The target is a bacterial nuclear transport factor 2 family protein.

Target sequence: MPPPKDAVAPLSTGGKEAYKVNLDEATRLATRHQDTYNGDFERYGDLYAEDYEGYRPGQGTSSGKAEMLALEQRATSACPDRKTKVLRVLAGEGAWFGIEELWEGTNTGGDEMFGSPGTKVAVYAFTLYEVKDGRFARAIVWTGRPHPGDGIRG

Starting antibody Fv, numbered sequentially along each chain: VH: EVQLVESGGDLVKPGGSLKLSCAASGFTFRLFSMSWVRQTPDKRLEWVATILNYGGLTYYPDTVKGRFTISRDNAKNTLYLQMSSLKSEDTAMYYCTRLDPPWFDGPQIMDYWGQGTSVTVSS VL: NIMMTQSPSSLAVSAGEKVTMNCKSSQSLSGKFFKANKLAWYQQKPGQSPKLLIYWVSNRYSGVPDRFTGSGSGTDFTLTISSVQTEDLAVYYCHQSKLDLRWTFGGGTKLEIK

Modelled complex:
């Protein structure tokens, strides 16, 4: 049995059973992720634990919180109009939940990672998050190939 | 061509203060996190400070926390290190470094280093 | 903090010889889910600043000759130069970047050419 974990809402004191992320809580976390990323990016890092560790199996790489924030800032600078949209939320096992999302932007910043300057980019992603103390502590991220911004929508 | 040019190193007395600068060119400065790394007289390398390209977040080892402040001016393509309460242990060559975190999970590594600026703290 | 220990502290070889130098971390550089180890090697030639040589254990940085190879995992890492050239005279440093920008370097291995 895993140790108890705190919920997303402000913590109460006392002993806790093993924490689970039900669909309602997963949806609130997914919405906070989407809305903060899209409309309050200066606060985006607050969603993540200080010991955050993200893994990308497709690339065989990992990122801590500082690396993840640096990558997201680069993406934001390249595509200032970028937005993410949560397409699907799945309640997971224990403190884990899943998000399918569509990230879109236009490479007006001319970053070669997004192709030619001015290119519209759409990326589907699926992320499993583990929640600890109301913040994302771990993630497993699958990113699809970038494609034109008129791609498939959920 | 990427260039990092440090300046401001000097001889100072213990307890003194000094501000280092690093002029960056050949790349879009605001896209990159930046660090300071120092090399002591015995040739050991020590990480000193990092400032992210995100939110101005800063990180320091315990050896300098509270005494050193890293900052950046993206309009001037310049990185700074404000040092105070200097000690003899702070004597070193101070290097400005660039961190390269490419999209799609490339490495966050110190891919370019300046030539350094020398700081000597002696009574 | 993660301590990085390099050995030997120095060595001297003739051009064309194979060289191996070691780096050991006080904690595993592997993550819970991840086997990727955030271990880099830097080369510092006399009178120059350090330059990135190898990142994430075994990936050569752009322009690095293929005689340089990195290997290892967990706590034990190795830099190998298959056929040392005179321009390889340098101090070699390993570096870990596992913990939230609490980065540490090894003490260096000085390579001299006889």
């Amino acid at each position: 049995m895993p140790p108890p974990k705190d919920a997303v809402a402000p913590l109460s004191t006392g002993g806790k059973e093993a924490y689970k992320v039900n669909l309602d809580e997963a949806t609130r976390l997914a919405t906070r992720h989407q809305d903060t990323y899209n409309g309050d990016f200066e606060r985006y890092g607050d969603l993540y634990a200080e010991d955050y560790e993200g893994y990308r199996p497709g690339q065989g790489t990992s990122s801590g919180k500082a690396e993840m924030l640096a990558l997201e800032q680069r993406a934001t600078s390249a595509c200032p109009d970028r937005k993410t949209k949560v397409l699907r939320v799945l309640a997971g096992e224990g403190a884990w939940f899943g998000i399918e999302e569509l990230w879109e932007g236009t490479n007006t910043g001319g970053d070669e990672m997004f192709g030619s300057p001015g290119t519209k980019v759409a990326v589907y992603a699926f992320t499993l998050y583990e929640v600890k103390d109301g913040r994302f502590a771990r993630a497993i991220v699958w990113t699809g190939r970038p494609h034109p911004g008129d791609g498939i929508r959920g | 061509e990427v260039q990092l040019v440090e300046s401001g190193g000097d001889l100072v007395k213990p307890g003194g203060s000094l501000k280092l600068s690093c002029a960056a060119s050949g790349f879009t400065f605001r896209l990159f996190s930046m660090s300071w790394v120092r090399q002591t007289p015995d040739k050991r390398l020590e990480w000193v400070a990092t400032i992210l390209n995100y939110g101005g977040l800063t990180y320091y080892p315990d050896t300098v926390k509270g005494r050193f402040t890293i900052s950046r001016d993206n309009a001037k393509n310049t990185l700074y290190l404000q040092m105070s309460s200097l000690k003899s242990e702070d004597t070193a060559m101070y290097y400005c470094t660039r961190l390269d975190p490419p999209w799609f999970d490339g490495p966050q590594i110190m891919d370019y280093w300046g030539q350094g600026t020398s700081v000597t703290v002696s009574s | 903090n993660i301590m990085m220990t390099q050995s030997p502290s120095s060595l001297a070889v003739s051009a064309g010889e194979k060289v191996t130098m070691n780096c050991k971390s006080s904690q595993s550089l592997s993550g819970k889910f991840f086997k990727a180890n955030k271990l880099a090697w830097y080369q510092q030639k006399p009178g120059q600043s350090p330059k990135l040589l190898i990142y994430w254990v075994s990936n050569r940085y752009s322009g690095v000759p293929d005689r340089f190879t990195g290997s290892g995992s967990g706590t034990d890492f190795t830099l190998t130069i298959s056929s040392v050239q005179t321009e390889d005279l340098a101090v070699y440093y390993c570096h870990q970047s596992k913990l939230d920008l609490r980065w540490t370097f090894g003490g260096g291995t000085k390579l001299e050419i006889k």

All structures and binding effects described here were computed, not measured.

The first variant combined heavy L52F with light L101K, and its predicted effect was negative. One mutation enlarged a side chain in CDR-H2 and the other put a charge in CDR-L3. Neither this variant nor the starting antibody could be placed reliably on the target, so contacts offered no explanation.

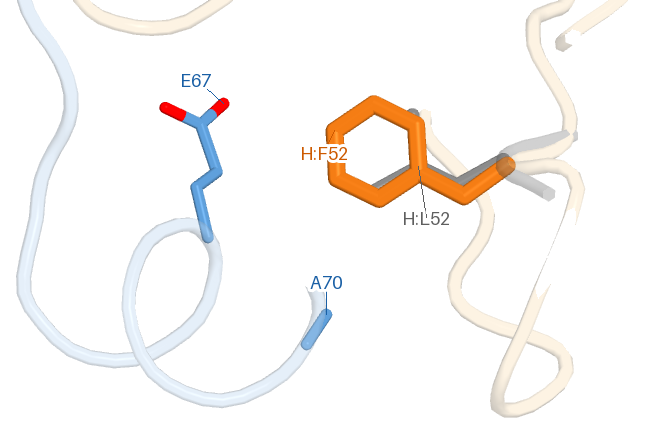
Heavy L52F near target E67 and A70, with the old binder overlaid on the new pose (old side chain gray, new orange, target residues blue). In every panel, a dashed line is a polar contact in that particular model; the text counts only contacts that most of the models share.

Heavy S33F also had a negative predicted effect relative to the start. It replaced a small polar residue in CDR-H1 with an aromatic one, and the binding mode remained uncertain.

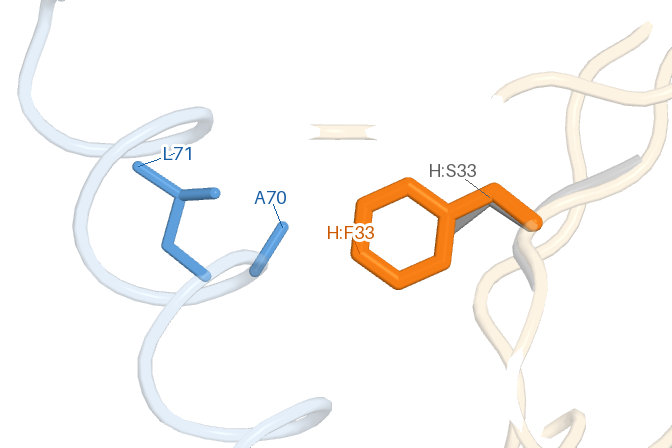
Heavy S33F near target A70 and L71, with the old binder overlaid on the new pose.

For heavy L52I/P101N, the prediction was again negative. Changing the branching in CDR-H2 while replacing a CDR-H3 proline with a short amide gave no dependable pose, and the starting antibody remained the current lead.

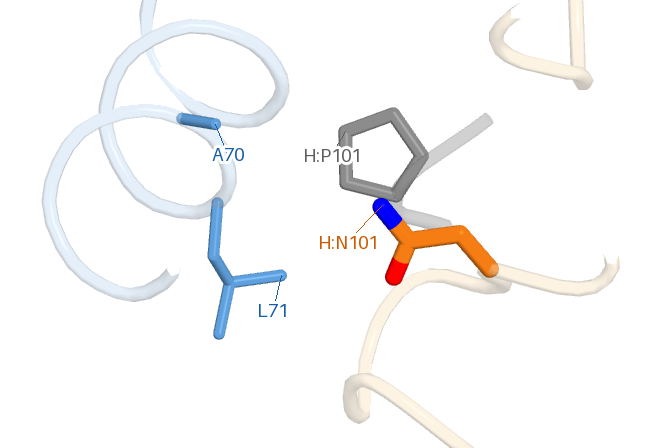
Heavy P101N with target A70 and L71.

Heavy P101Q had a positive predicted effect and became the current lead. A credible pose emerged, in which the glutamine lay against target L71 and hydrogen-bonded to the helical backbone of target E67 and L71. Its amide can donate hydrogen bonds that proline cannot, and losing the ring may also have freed the loop. The earlier asparagine had come with another mutation, so it did not establish that side-chain length mattered.

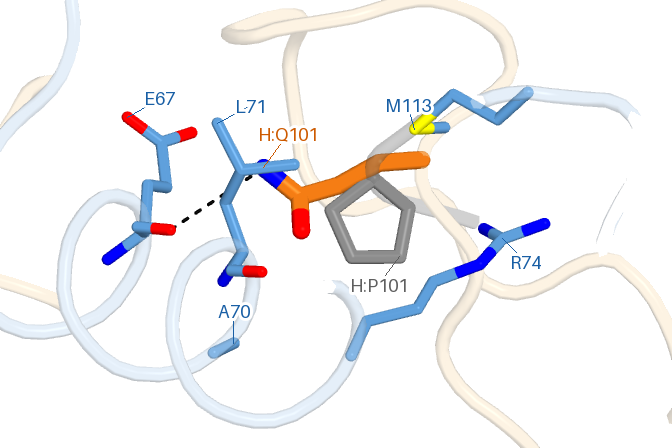
Heavy P101Q among target E67, A70, L71, R74 and M113.

Adding heavy G55K was positive in the prediction, and it was kept. The CDR-H2 glycine had made no consistent contact, whereas lysine rested against target E42 and hydrogen-bonded to its backbone. A long, positively charged side chain plausibly suited this acidic spot, outweighing a lost bond from heavy Y54 to the backbone of target Y44.

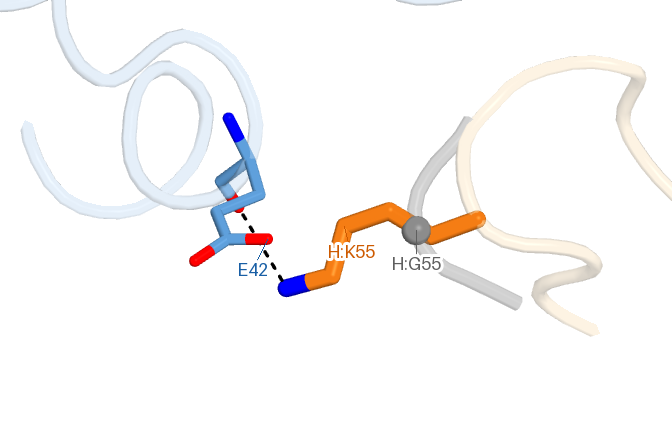
Heavy G55K beside target E42.

Heavy T28N with light L99I gave a positive predicted effect, and both joined the current lead. Unlike the threonine, the CDR-H1 asparagine reached a target loop, bonding to the backbone of G109. Light residue 99 made no lasting contact in either form. Elsewhere, heavy R30 gained a bond to the backbone of target S77, and light F34 met target G54. The new amide was the likelier contributor, but neither mutation was tested alone.

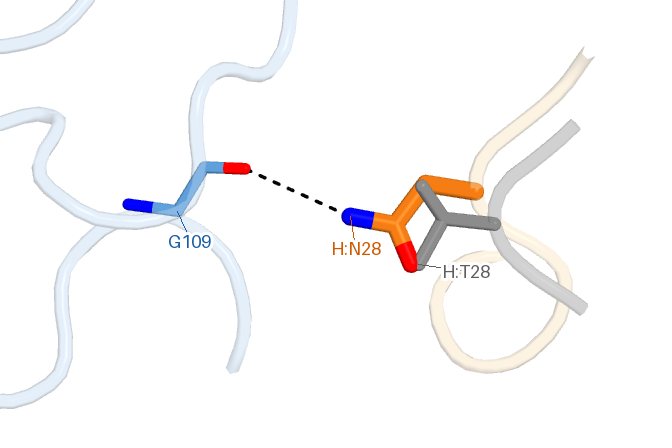
Heavy T28N beside target G109.

Heavy S33T was predicted to be neutral and was not kept. Serine and threonine both only grazed target A70. The pose shifted, adding contacts with target Y55, G60 and R74 while losing hydrogen bonds to target E67 and G109, an exchange that apparently balanced out.

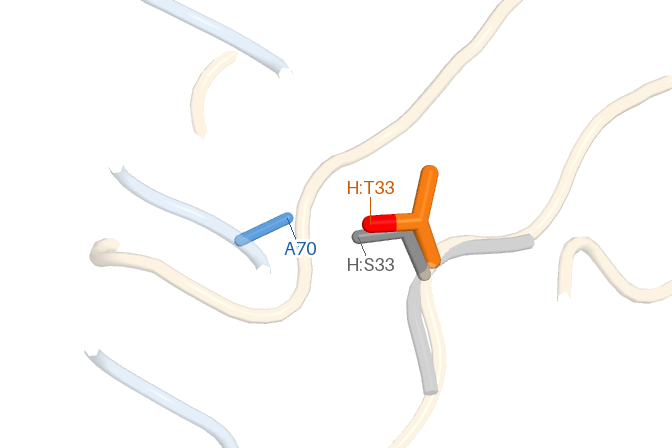
Heavy S33T next to target A70.

Pairing heavy Q101P with light K38R produced a negative predicted effect. In CDR-L1, arginine preserved lysine's salt bridge to target E67 and added a bond to the backbone of target S62. The restored proline, however, lost glutamine's bond to the target E67 backbone and merely brushed target R74 and M113. Given the earlier benefit of glutamine alone, the reversion was the probable cause.

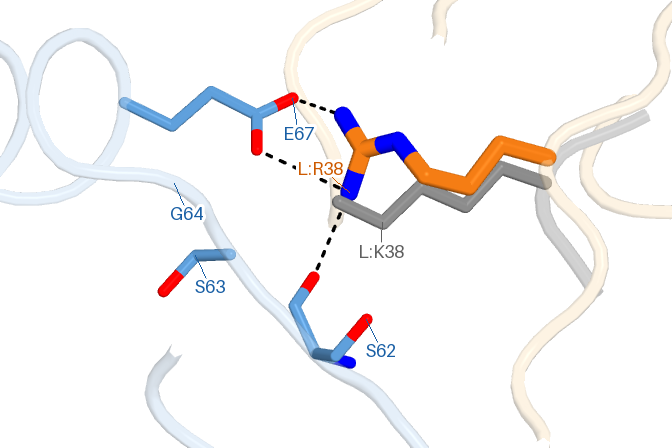
Light K38R with target S62, S63, G64 and E67.

The predicted effect of heavy L99K/M110K with light Y61Q was strongly positive, making this variant the current lead. Direct contacts explained little: none of the old residues had engaged the target consistently, and of the new ones only heavy K110 skimmed it, at E112. Instead the pose moved. Heavy Q101 now bonded to target S63 and the backbone of heavy P102 to target Q59, while heavy L52 left target A66 and heavy Y54 lost bonds to the backbone of target F41 and E42. Heavy R98 also approached the similarly charged target R74. The mutations may have reshaped or repositioned CDR-H3, but their separate roles were unresolved.

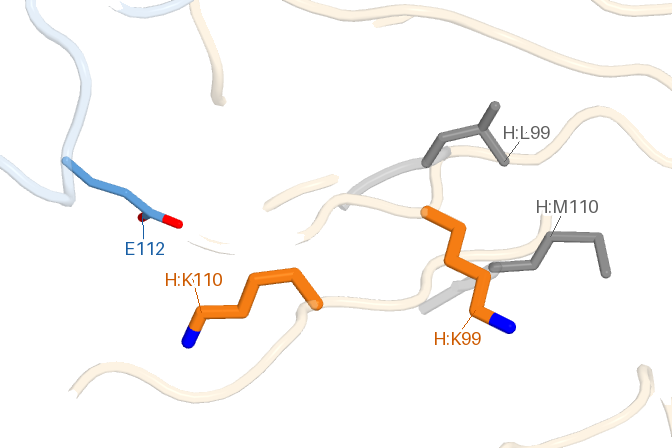
Heavy L99K/M110K and target E112, with the old binder overlaid on the new pose.

Heavy F104L made no appreciable predicted difference and was set aside. Leucine kept the main-chain bond to target Q59, covered target M113, F114 and P146 as phenylalanine had, and also reached target V123. This nonpolar patch seemed to accept aliphatic and aromatic side chains alike.

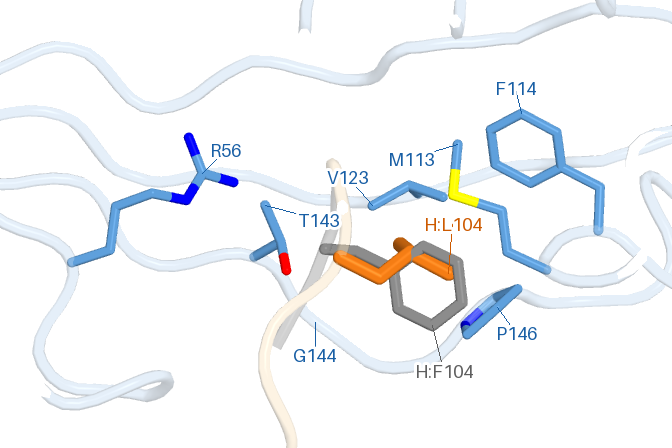
Heavy F104L among target R56, M113, F114, V123 and P146.

Heavy R30H/R98Q with light I99H came out neutral in the prediction, leaving the current lead in place. Heavy residue 30 stayed peripheral, and glutamine removed the like charge near target R74. The light-chain isoleucine had by now settled against target E53, S63 and G64; histidine retained those contacts and added hydrogen bonds to target E53 and S62. Heavy K110 also gained a salt bridge to target E112. The lost bond between heavy Q101 and target S63, or the cost of burying polar groups, may have offset these gains.

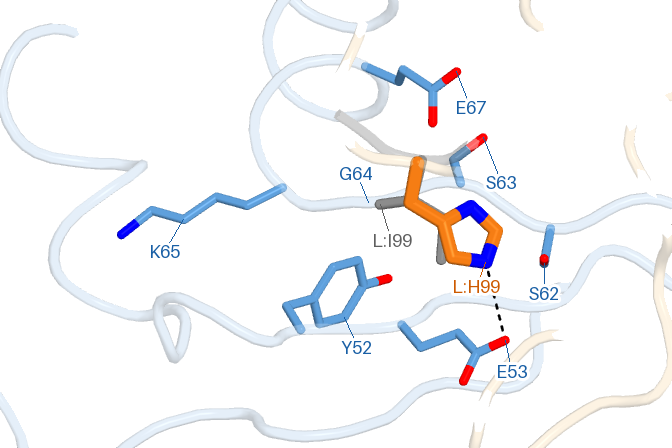
Light I99H with target E53, S62, S63 and G64.

Heavy K55G/Q101P had a strongly negative predicted effect. Glycine gave up the hold on target E42, while proline lost the bond to target S63 and most of the contact with target L71. The neighboring heavy P102 also lost its bond to target Q59. The two reversions could not be weighed separately, but the result agreed with the earlier gains from lysine and glutamine individually.

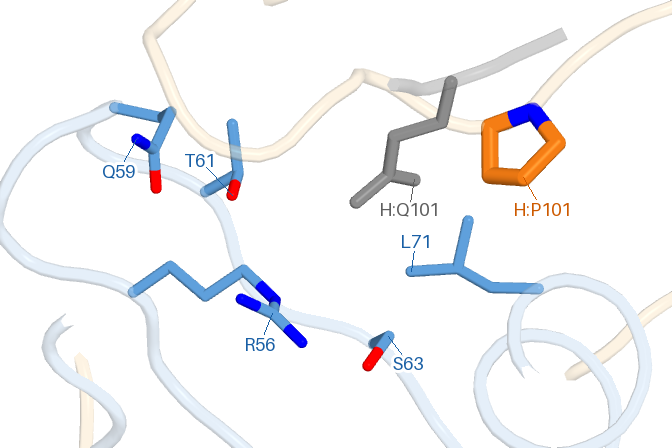
Heavy Q101P among target R56, Q59, T61, S63 and L71.

With light F34Y the predicted effect was neutral, and phenylalanine stayed. Both rings lay against target strand residues E53, Y55, R138 and I140, although the variant lacked a main-chain bond to target E53. The shared ring probably mattered more than the added hydroxyl.

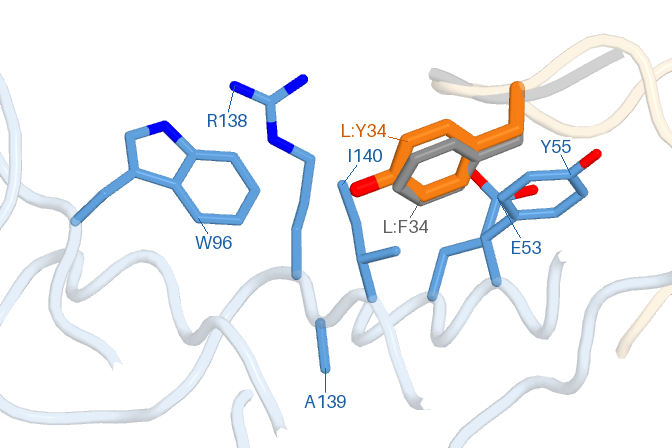
Light F34Y with target E53, Y55, R138 and I140.

Light K38H left predicted binding about the same and was not adopted. Histidine kept the bond to the target S62 backbone, but traded the salt bridge with target E67 for a hydrogen bond to target T61 and closer contact with S62. The charge pair therefore appeared replaceable by other polar contacts.

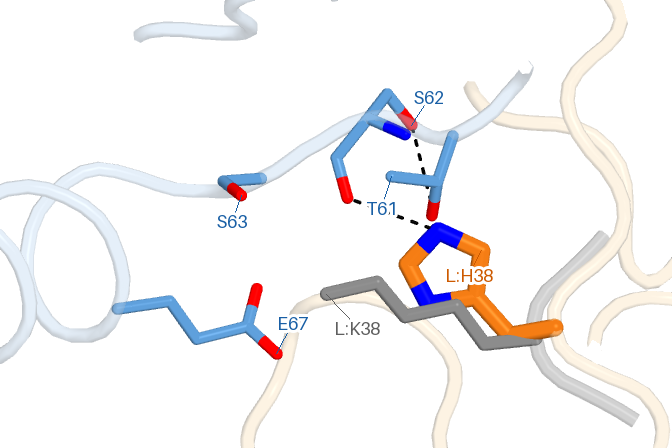
Light K38H near target T61, S62, S63 and E67.

Light F33P was likewise neutral in the prediction and was dropped. Proline still touched target R138 but lost phenylalanine's packing and main-chain bond with target E53, consistent with its lack of a backbone NH. Light F34 and I99 also lost contacts with E53, suggesting that these interactions contributed little.

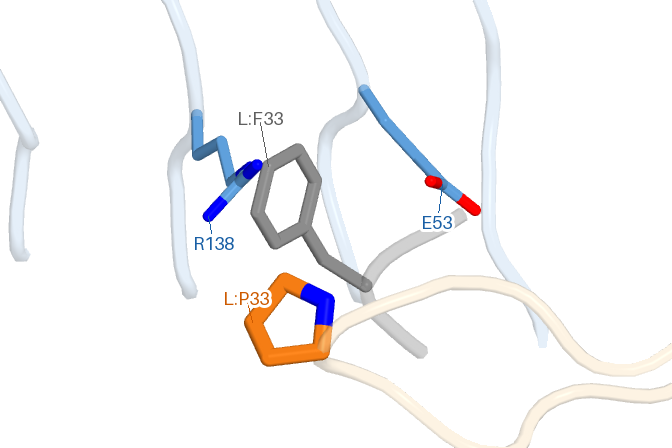
Light F33P beside target E53 and R138.

Heavy L31I had a negligible predicted effect, so leucine was retained. Both isomers sat against target S77, A78 and D111, a surface that seemed indifferent to their branching. The main-chain bond from light F34 to target E53 again disappeared without evident cost.

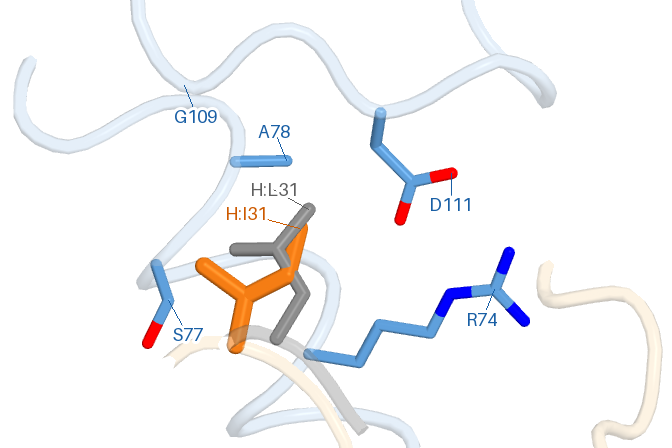
Heavy L31I with target S77, A78 and D111.

For heavy G56N, the predicted effect was neutral and the current lead stood. Neither glycine nor asparagine engaged the target consistently, so the added amide presumably had no partner there.

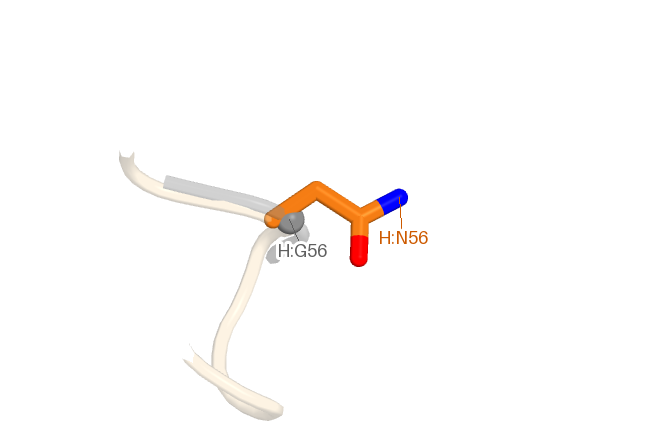
Heavy G56N, with no target residue close enough to draw.

The best design overall carried heavy T28N/G55K/L99K/P101Q/M110K and light Y61Q/L99I. It was predicted to bind far better than the start, with a confidently modelled interface.

Final sequence: VH: EVQLVESGGDLVKPGGSLKLSCAASGFNFRLFSMSWVRQTPDKRLEWVATILNYKGLTYYPDTVKGRFTISRDNAKNTLYLQMSSLKSEDTAMYYCTRKDQPWFDGPQIKDYWGQGTSVTVSS VL: NIMMTQSPSSLAVSAGEKVTMNCKSSQSLSGKFFKANKLAWYQQKPGQSPKLLIYWVSNRQSGVPDRFTGSGSGTDFTLTISSVQTEDLAVYYCHQSKIDLRWTFGGGTKLEIK

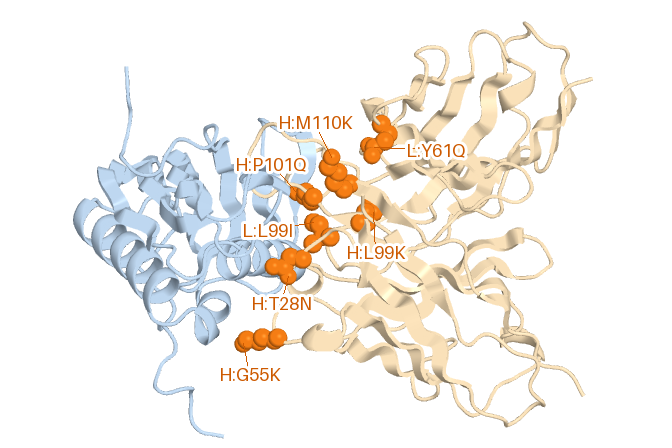
The final complex, with the target pale blue, the binder pale orange and side chains that differ from the start as orange spheres.

The predictions favored an interface centered on CDR-H3, combining nonpolar bulk with complementary charges. Heavy W103 nestled among target L71, A75, W103, M113, F114 and V123 and hydrogen-bonded to target E72, while heavy D100 and D105 formed salt bridges with target R74 and R56, respectively. These three binder residues were never varied, so their importance was inferred from the structure alone, as was that of heavy N53 and Y54 against the target helix around Q73.

The clearest tested preferences were for polar side chains able to reach the target: glutamine at heavy 101, by target S63 and L71, and lysine at heavy 55, by target E42. Asparagine at heavy 28 and lysines at heavy 99 and 110 were favored only as parts of combinations. Other contacts were more permissive, accepting phenylalanine or leucine at heavy 104, leucine or isoleucine at heavy 31, phenylalanine or tyrosine at light 34, and lysine or histidine at light 38. The predictions argued against proline at heavy 101 and glycine at heavy 55, especially together, and, without a reliable pose to explain it, against phenylalanine at heavy 33.